Designing a minibinder against DASH complex subunit DAD2

The target was DASH complex subunit DAD2.

Target sequence: MPTEADLKAELESLRVLRATLESVRQFVDAVENDVTSMGENARTVTDLSRQWSEVIKEAAVAVGEIKPKAPKAQR

Starting binder sequence: MSPSERLQREIRRERRLIRATITLIILGAQYEAIKAELNARMAVLRLAIDAGDPEAERRLERVERFAAFVTREYENQVRTTLEQAAD

This is the structural model for those sequences.
């Protein structure tokens, strides 16, 4: 049978857990900025590849172009 | 209302808020992964446009529309999650 003291301890534990999860959420939000920067860096790398690219340019374009068909939110 | 009943109500509220926070973490991570993929595809398509590929402009437009849809859907799911937690 939970006493009032048991309930207070549980509530405090849950409040600590929620604060920890909120810190995790803020960390996940901060990763978004890093991922955006990686997208810009990918463009720069593709530019450099294009510069020696008559040998490889068809490969770079073709690899990224065929896959995204299914993203249509058909439902 | 007794002190125990009040504490049990507060415990139920904390559990509801914890579930919402976990849902928001998962939604945020999924949204970031999808955004990263779409941003990389758009970057490649912009280079293809510069290289003169006429199909790349249409493909970029479709990807941009899908990215806007993904953002709206993410925002809707965040709002729904917060509304459900407020109950």
């Amino acid at each position: 049978m939970p006493t009032e003291a048991d309930l207070k301890a549980e509530l405090e534990s849950l409040r600590v857990l929620r604060a920890t999860l909120e810190s995790v959420r803020q960390f996940v939000d901060a990763v978004e900025n890093d991922v955006t920067s990686m997208g810009e860096n990918a463009r720069t790398v593709t530019d450099l590849s294009r510069q020696w690219s008559e040998v490889i340019k068809e490969a770079a374009v073709a690899v990224g172009e065929i896959k995204p068909k299914a993203p249509k939110a058909q439902r | 209302m007794s002190p125990s009943e009040r504490l049990q109500r507060e415990i139920r509220r904390e559990r509801r808020l914890i579930r919402a926070t976990i849902t928001l973490i998962i939604l945020g991570a999924q949204y970031e992964a999808i955004k990263a993929e779409l941003n990389a595809r758009m970057a490649v398509l912009r280079l293809a446009i510069d290289a003169g590929d006429p199909e790349a402009e249409r493909r970029l437009e479709r990807v941009e529309r899908f990215a806007a849809f993904v953002t709206r859907e993410y925002e809707n799911q965040v709002r729904t999650t917060l509304e459900q937690a407020a109950d």

None of these binders was made or assayed, so every structure and outcome described here was computed rather than measured.

Design 1. The starting binder, the first parent, received p.Glu14Tyr/p.Arg15Tyr/p.Thr21Met in its first helix. Glu14 had formed salt bridges with target Arg15 and Arg18 and touched target Leu11 and Leu14. Binder Arg15 had paired with target Glu10 and touched Leu14, while Thr21 had rested on target Leu21. The design underperformed in silico. It had no reliable binding pose, so new contacts could not be assigned. Losing complementary charges was a plausible cause, but no single mutation could be blamed.

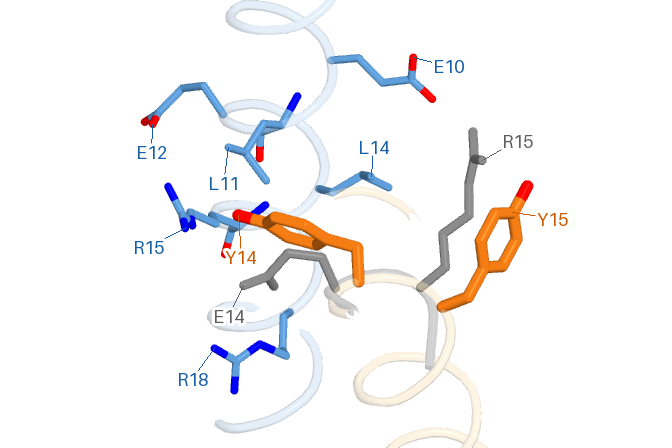
Mutations p.Glu14Tyr/p.Arg15Tyr overlaid on the parent's pose near target Glu10, Leu14, Arg15 and Arg18, with old side chains gray, new ones orange and target residues blue. Throughout, dashed lines are the polar contacts of just the one model drawn; the text goes by what most predictions agree on, which may be fewer bonds.

Design 2. The starting binder was given p.Arg15Trp/p.Val44Met/p.Phe66Trp. Of the old residues, only Arg15 had steadily engaged the target, at Glu10 and Leu14. The modelled interface improved, and this design became the parent. Trp15 lay against target Leu14 without the salt bridge, while Met44 in the first helix and Trp66 in the second made no lasting target contact. The pose shifted, bringing binder Lys35 onto target Val35, Asn39 onto target Gly39, and Arg46 near the like charge of target Arg43. A broad indole ring may have suited the leucine surface, though the three mutations were not separated.

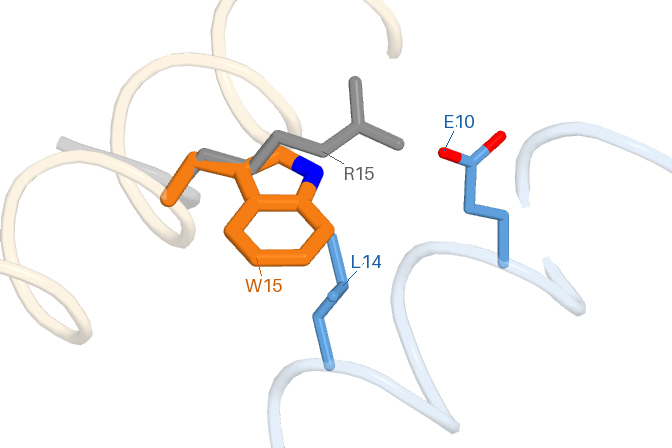
Mutation p.Arg15Trp beside target Glu10 and Leu14.

Design 3. Mutation p.Ile22Lys put a charge on the first helix where isoleucine had contacted target Leu21. The result was far inferior to the parent by the score. Lys22 only grazed Leu21, and the binder moved: Thr21 gained a hydrogen bond to target Glu22, but Lys35 lost its contacts with target Val35 and Thr36. A charged group, which is costly to strip of water, probably fitted poorly beside this hydrophobic patch.

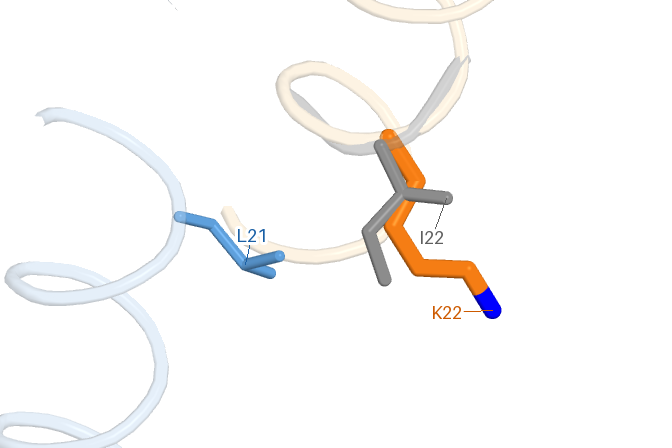
Mutation p.Ile22Lys near target Leu21, with the parent overlaid on the new pose.

Design 4. The combination p.Glu14Val/p.Ile25Glu/p.Asp50Leu spanned much of the first helix. Glu14 had paired with target Arg15 and Arg18, Ile25 had leaned on target Val24 and Arg25, and Asp50 had formed a salt bridge with target Arg50. The predicted effect was strongly negative, and the parent was retained. No dependable pose emerged. Removing the acid at position 14 or adding one beside target Val24 could each have been costly, but this design could not apportion the loss.

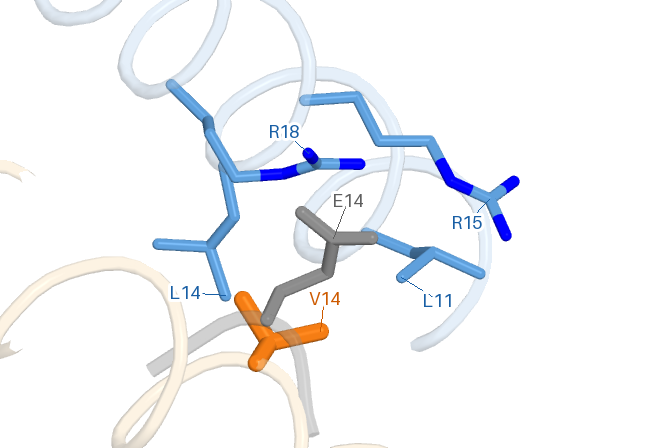
Mutation p.Glu14Val on the parent's pose, with target Leu11, Leu14, Arg15 and Arg18.

Design 5. Here p.Asp50Leu was made alone, replacing the acidic partner of target Arg50. This design outperformed the parent in silico and took its place. Leu50 packed against Arg50, binder Arg46 gained contact with target Thr46, and binder Glu32 no longer sat close to the like charge of target Glu32. Arginine has a hydrocarbon stem as well as a charged tip, and covering it may have been worth more than an exposed salt bridge. The result also pointed to the other two mutations as the trouble in design 4.

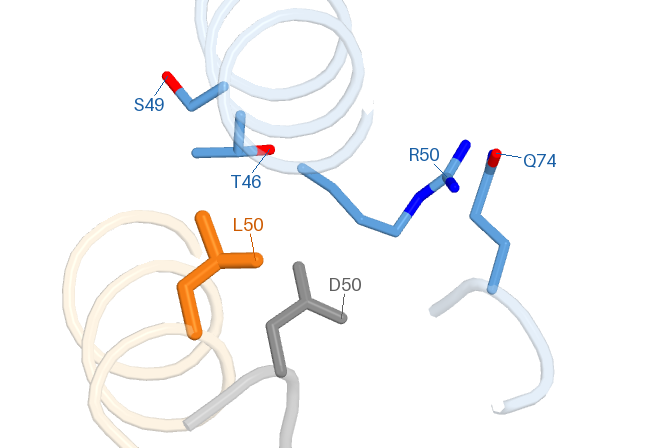
Mutation p.Asp50Leu among target Thr46, Ser49 and Arg50.

Design 6. Mutation p.Glu14Arg reversed the charge of the residue that had bridged target Arg15 and Arg18 and touched target Leu14. The modelled interface deteriorated sharply, and the binder could not be placed with confidence. This single mutation showed that position 14 mattered in its own right. Most likely, attraction to the target's arginines had been exchanged for repulsion.

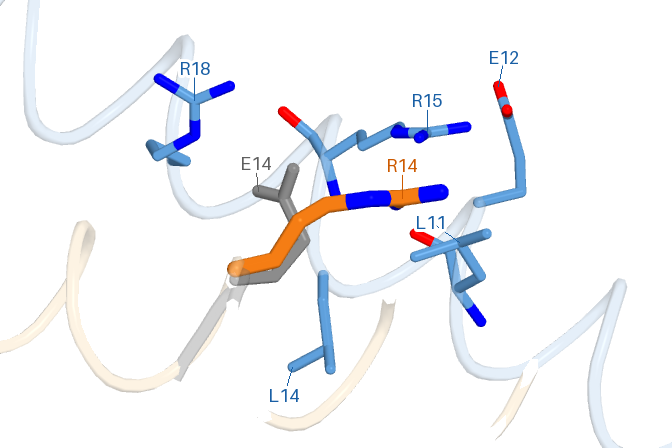
Mutation p.Glu14Arg superimposed on the parent's pose near target Leu11, Leu14, Arg15 and Arg18.

Design 7. Near the binder's N terminus, p.Pro3Tyr replaced a proline that had only brushed target Glu4. The score was essentially unchanged, and the mutation was not kept. Tyr3 did lie against target Glu4 and Lys8, but contact with flexible, charged side chains at the edge of the interface apparently added little.

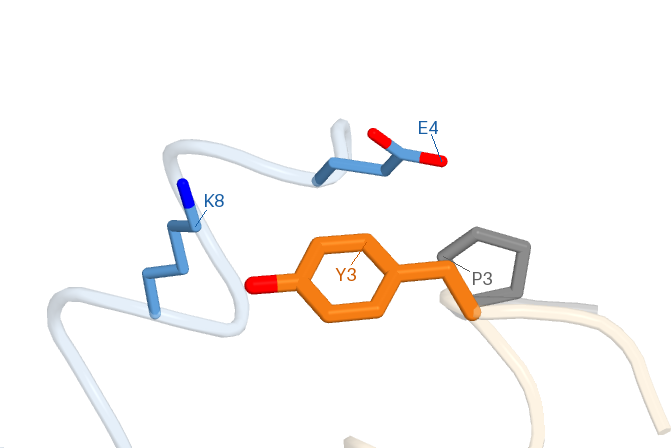
Mutation p.Pro3Tyr with target Glu4 and Lys8.

Design 8. Mutation p.Tyr31His changed a first-helix ring that had rested on target Glu32. The design performed about as well as the parent in silico, so Tyr31 stayed. His31 formed a hydrogen bond with target Glu32. Binder Glu32 also gained a backbone hydrogen bond with that residue, but the two negative charges drew close. The added bonds and the repulsion may have roughly cancelled.

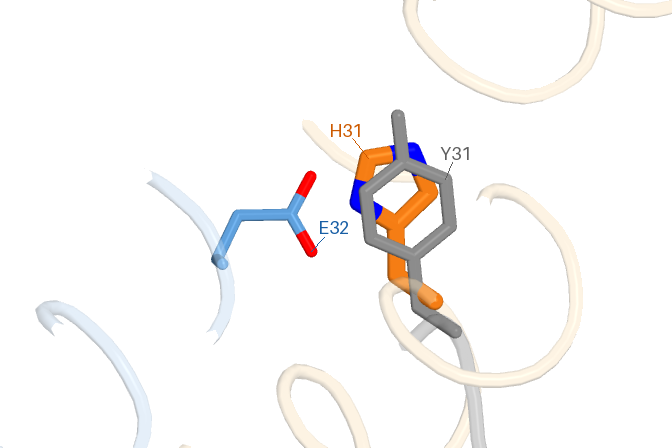
Mutation p.Tyr31His next to target Glu32.

Design 9. Three first-helix positions changed in p.Ser4Asn/p.Thr21Ile/p.Ala36His. Thr21 had contacted target Leu21 and Arg25, whereas Ser4 and Ala36 had scarcely reached target Leu7 and Val35, respectively. The design underperformed by a wide margin in silico. Asn4 met target Glu4 and Leu7, Ile21 added target Arg18, and His36 remained marginal. Elsewhere, binder Ile25, Asn39 and Leu47 lost contact with target Leu21, Gly39 and Thr46, respectively, and the Glu32 residues of both chains came close. Local gains seemed to have cost packing further along the helix, though the responsible mutation was unclear.

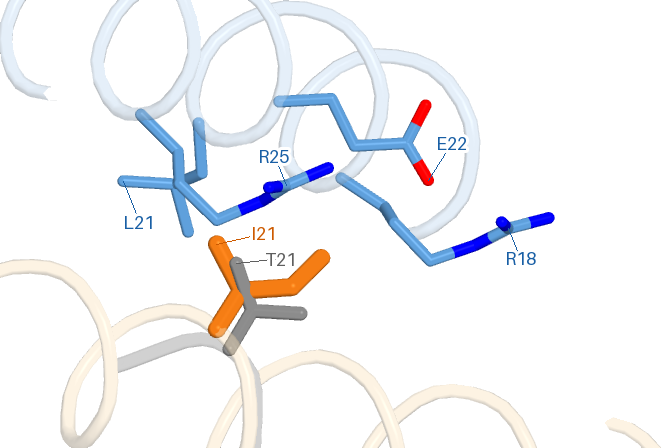
Mutation p.Thr21Ile surrounded by target Arg18, Leu21, Glu22 and Arg25.

Design 10. Mutation p.Ile25Trp enlarged a central first-helix residue that had fitted against target Leu21, Val24 and Arg25. By the score, the design was markedly inferior. Trp25 kept Val24 and Arg25 and reached target Val28, but left Leu21. As the pose shifted, binder Ile18 lost target Leu14 and Leu21, and binder Leu24 lost target Arg25. The ring was probably too bulky to let its neighbours stay seated, so being hydrophobic was not enough here.

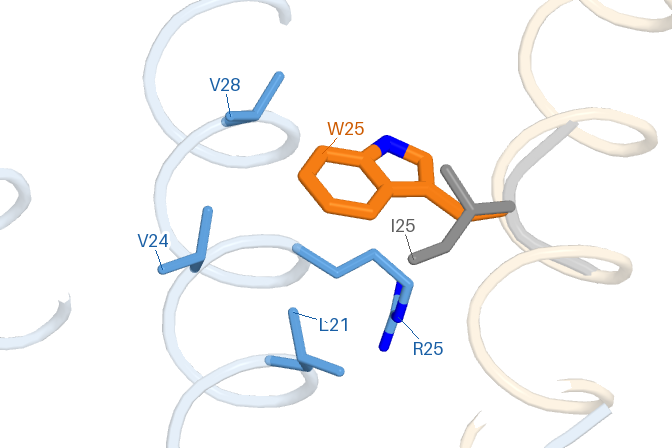
Mutation p.Ile25Trp with target Leu21, Val24, Arg25 and Val28, the parent overlaid on the new pose.

Design 11. With p.Tyr31Met, a flexible chain replaced the ring that had lain on target Glu32. The predicted effect was negative. Met31 hardly reached that glutamate, and binder Lys35 lost its packing with target Val35. Since histidine had been tolerated, the position seemed to prefer a flat ring bearing a polar group.

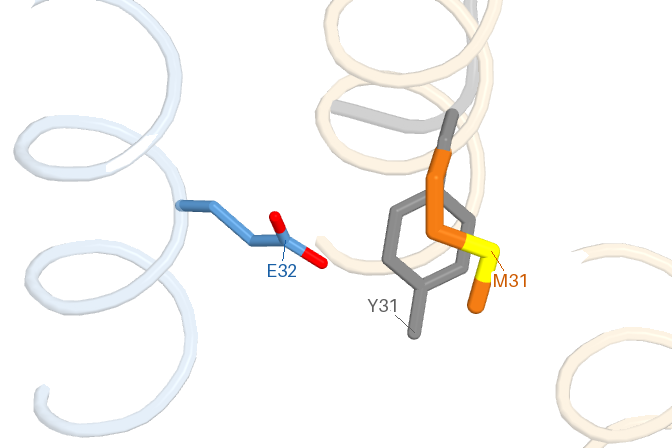
Mutation p.Tyr31Met alongside target Glu32.

Design 12. Mutation p.Glu57Trp altered a second-helix residue with no persistent target contact. The modelled interface neither improved nor deteriorated appreciably, and the parent stood. Trp57 found no steady partner on the target either, which probably explained why so large a chemical change mattered so little.

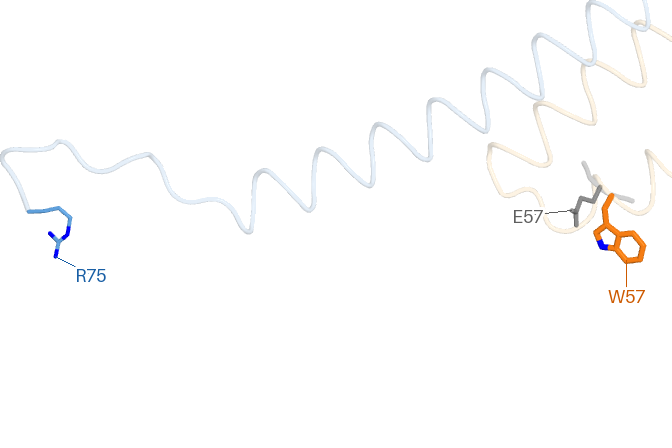
Mutation p.Glu57Trp shown with target Arg75.

Design 13. Mutation p.Ile18Asn placed an amide where the first helix's isoleucine had nestled among target Leu14, Leu17, Arg18 and Leu21. This design was inferior to the parent by the score. Asn18 hydrogen-bonded to the backbone of target Leu14 and still touched the others, and binder Glu14 gained contact with target Leu11. The new bond presumably did not repay the cost of burying a polar group among leucines.

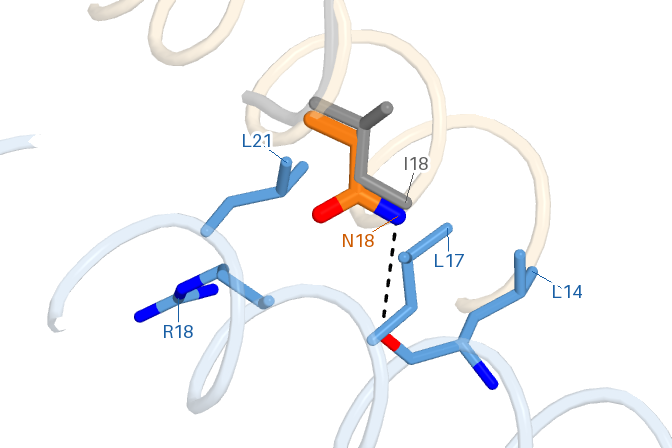
Mutation p.Ile18Asn amid target Leu14, Leu17, Arg18 and Leu21.

Design 14. Early in the first helix, p.Leu7Glu replaced a leucine that had packed against target Leu7 and Lys8. The predicted effect was large and negative, with no trustworthy pose. Although target Lys8 offered a possible charge partner, the likelier need at this end was nonpolar cover for target Leu7.

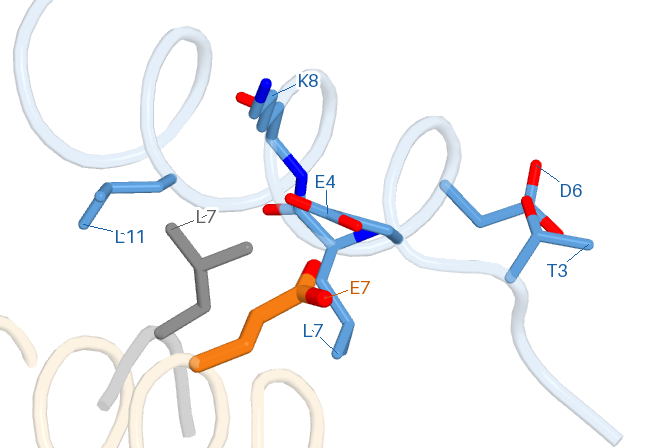
Mutation p.Leu7Glu placed on the parent's pose near target Glu4, Leu7, Lys8 and Leu11.

Design 15. The set p.Glu14Tyr/p.Trp15Phe/p.Leu47Tyr put new aromatic residues along the first helix. Glu14 had paired with target Arg15 and Arg18, Trp15 had covered target Leu14, and Leu47 had touched target Thr46. The modelled interface deteriorated severely, leaving the pose too uncertain to read. Loss of Glu14 was a reasonable suspect, since it was shared with designs 1, 4 and 6, but the other mutations could also have contributed.

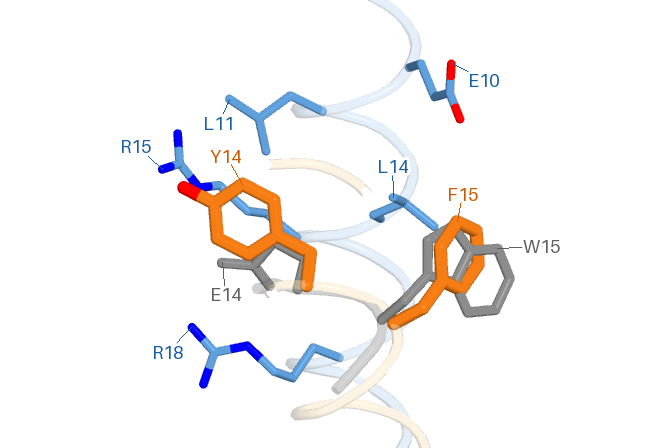
Mutations p.Glu14Tyr/p.Trp15Phe on the parent's pose, with target Glu10, Leu14, Arg15 and Arg18.

Design 16. Mutation p.Glu32Ile removed a first-helix acid that had contacted target Val28, Val31 and Glu32 and hydrogen-bonded to the backbone of the last. The design was superior by the score and became the parent. Ile32 packed against the same residues without the hydrogen bond. A branched hydrocarbon probably matched the valines better, and it could not repel the target's glutamate.

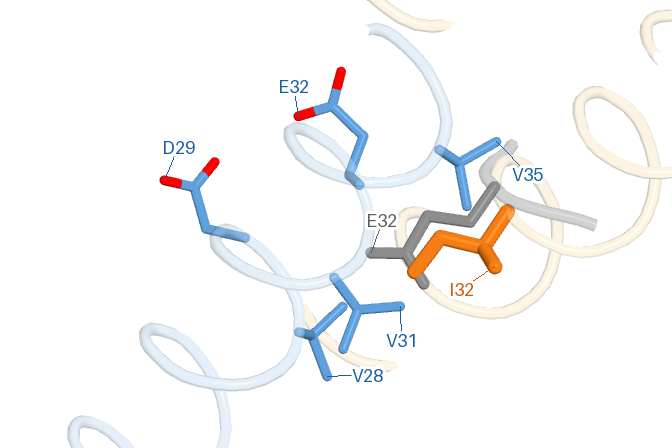
Mutation p.Glu32Ile facing target Val28, Val31, Glu32 and Val35.

Design 17. In p.Gln8Asn/p.Ile22Trp/p.Lys35Phe, the replaced first-helix residues had touched target Leu7, Leu21 and Val35, respectively. The predicted effect was about neutral, and none was carried forward. Asn8 and Phe35 kept the same partners, while Trp22 only skimmed Leu21. Unless the other mutations masked a loss, this suggested that lysine's charge had mattered more in design 3 than the reduced contact.

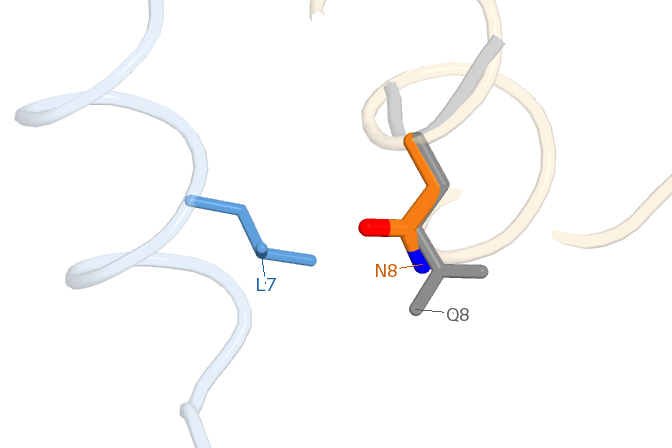
Mutation p.Gln8Asn beside target Leu7.

Design 18. Mutations p.Glu14Trp/p.Leu17Asp/p.Arg46Glu redistributed charge along the first helix. Glu14 had bridged target Arg15 and Arg18, Leu17 had lain on target Arg18, and Arg46 had touched target Thr46 and the similarly charged Arg43. The design underperformed the parent in silico. Trp14 spread over target Leu11, Leu14, Arg15 and Arg18, and Asp17 paired with Arg18. Glu46 paired with target Arg43 but approached target Asp47, and binder Glu10 lost its salt bridge to target Arg15. The new pairs apparently did not make up for those lost, although no mutation was isolated.

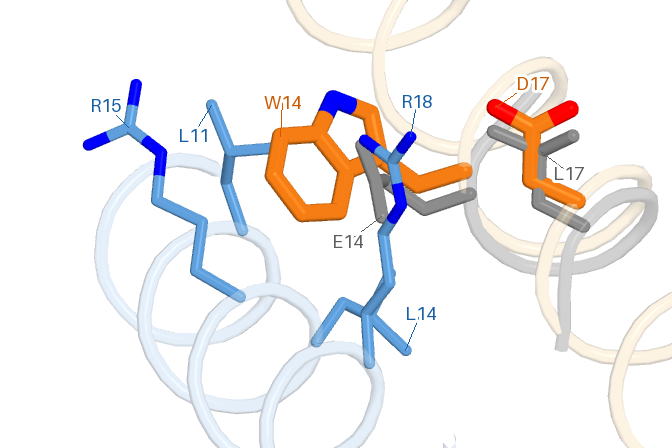
Mutations p.Glu14Trp/p.Leu17Asp with target Leu11, Leu14, Arg15 and Arg18.

Design 16 was the best overall and was far superior to the starting binder by the score. It carried p.Arg15Trp/p.Glu32Ile/p.Val44Met/p.Asp50Leu/p.Phe66Trp, and its interface was predicted with confidence.

Final sequence: MSPSERLQREIRREWRLIRATITLIILGAQYIAIKAELNARMAMLRLAILAGDPEAERRLERVERWAAFVTREYENQVRTTLEQAAD

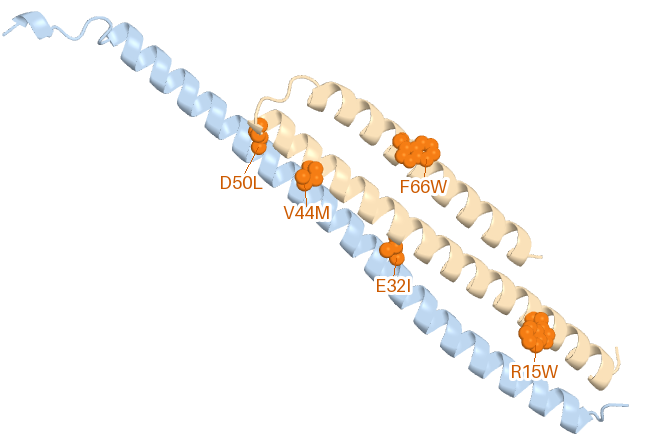
The whole final complex, with the target pale blue, the binder pale orange and side chains that differ from the start as orange spheres.

The predictions favored one long binder helix laid along the target's stripe of leucines and valines. Binder Leu7, Ile11, Ile18, Ile25 and Ile32 covered that stripe from target Leu7 to Val31, and aliphatic side chains were preferred wherever these positions were varied. Binder Leu50 extended the packing to target Ser49 and Arg50. Trp15 on target Leu14 also belonged to the best design, although it arrived with two other mutations. Beside the stripe, the predictions favored glutamate at binder position 14, facing target Arg15 and Arg18 with support from binder Glu10, and tyrosine or histidine at position 31.

They disfavored charge at binder positions 7 and 22, a polar amide at 18, a bulky ring at 25, methionine at 31 and every design that gave up Glu14. Aromatic residues at peripheral positions 3 and 57 brought no clear predicted benefit. Extra hydrogen bonds and salt bridges were an unreliable guide, since the two single mutations that improved the modelled interface each traded such a bond for a nonpolar side chain.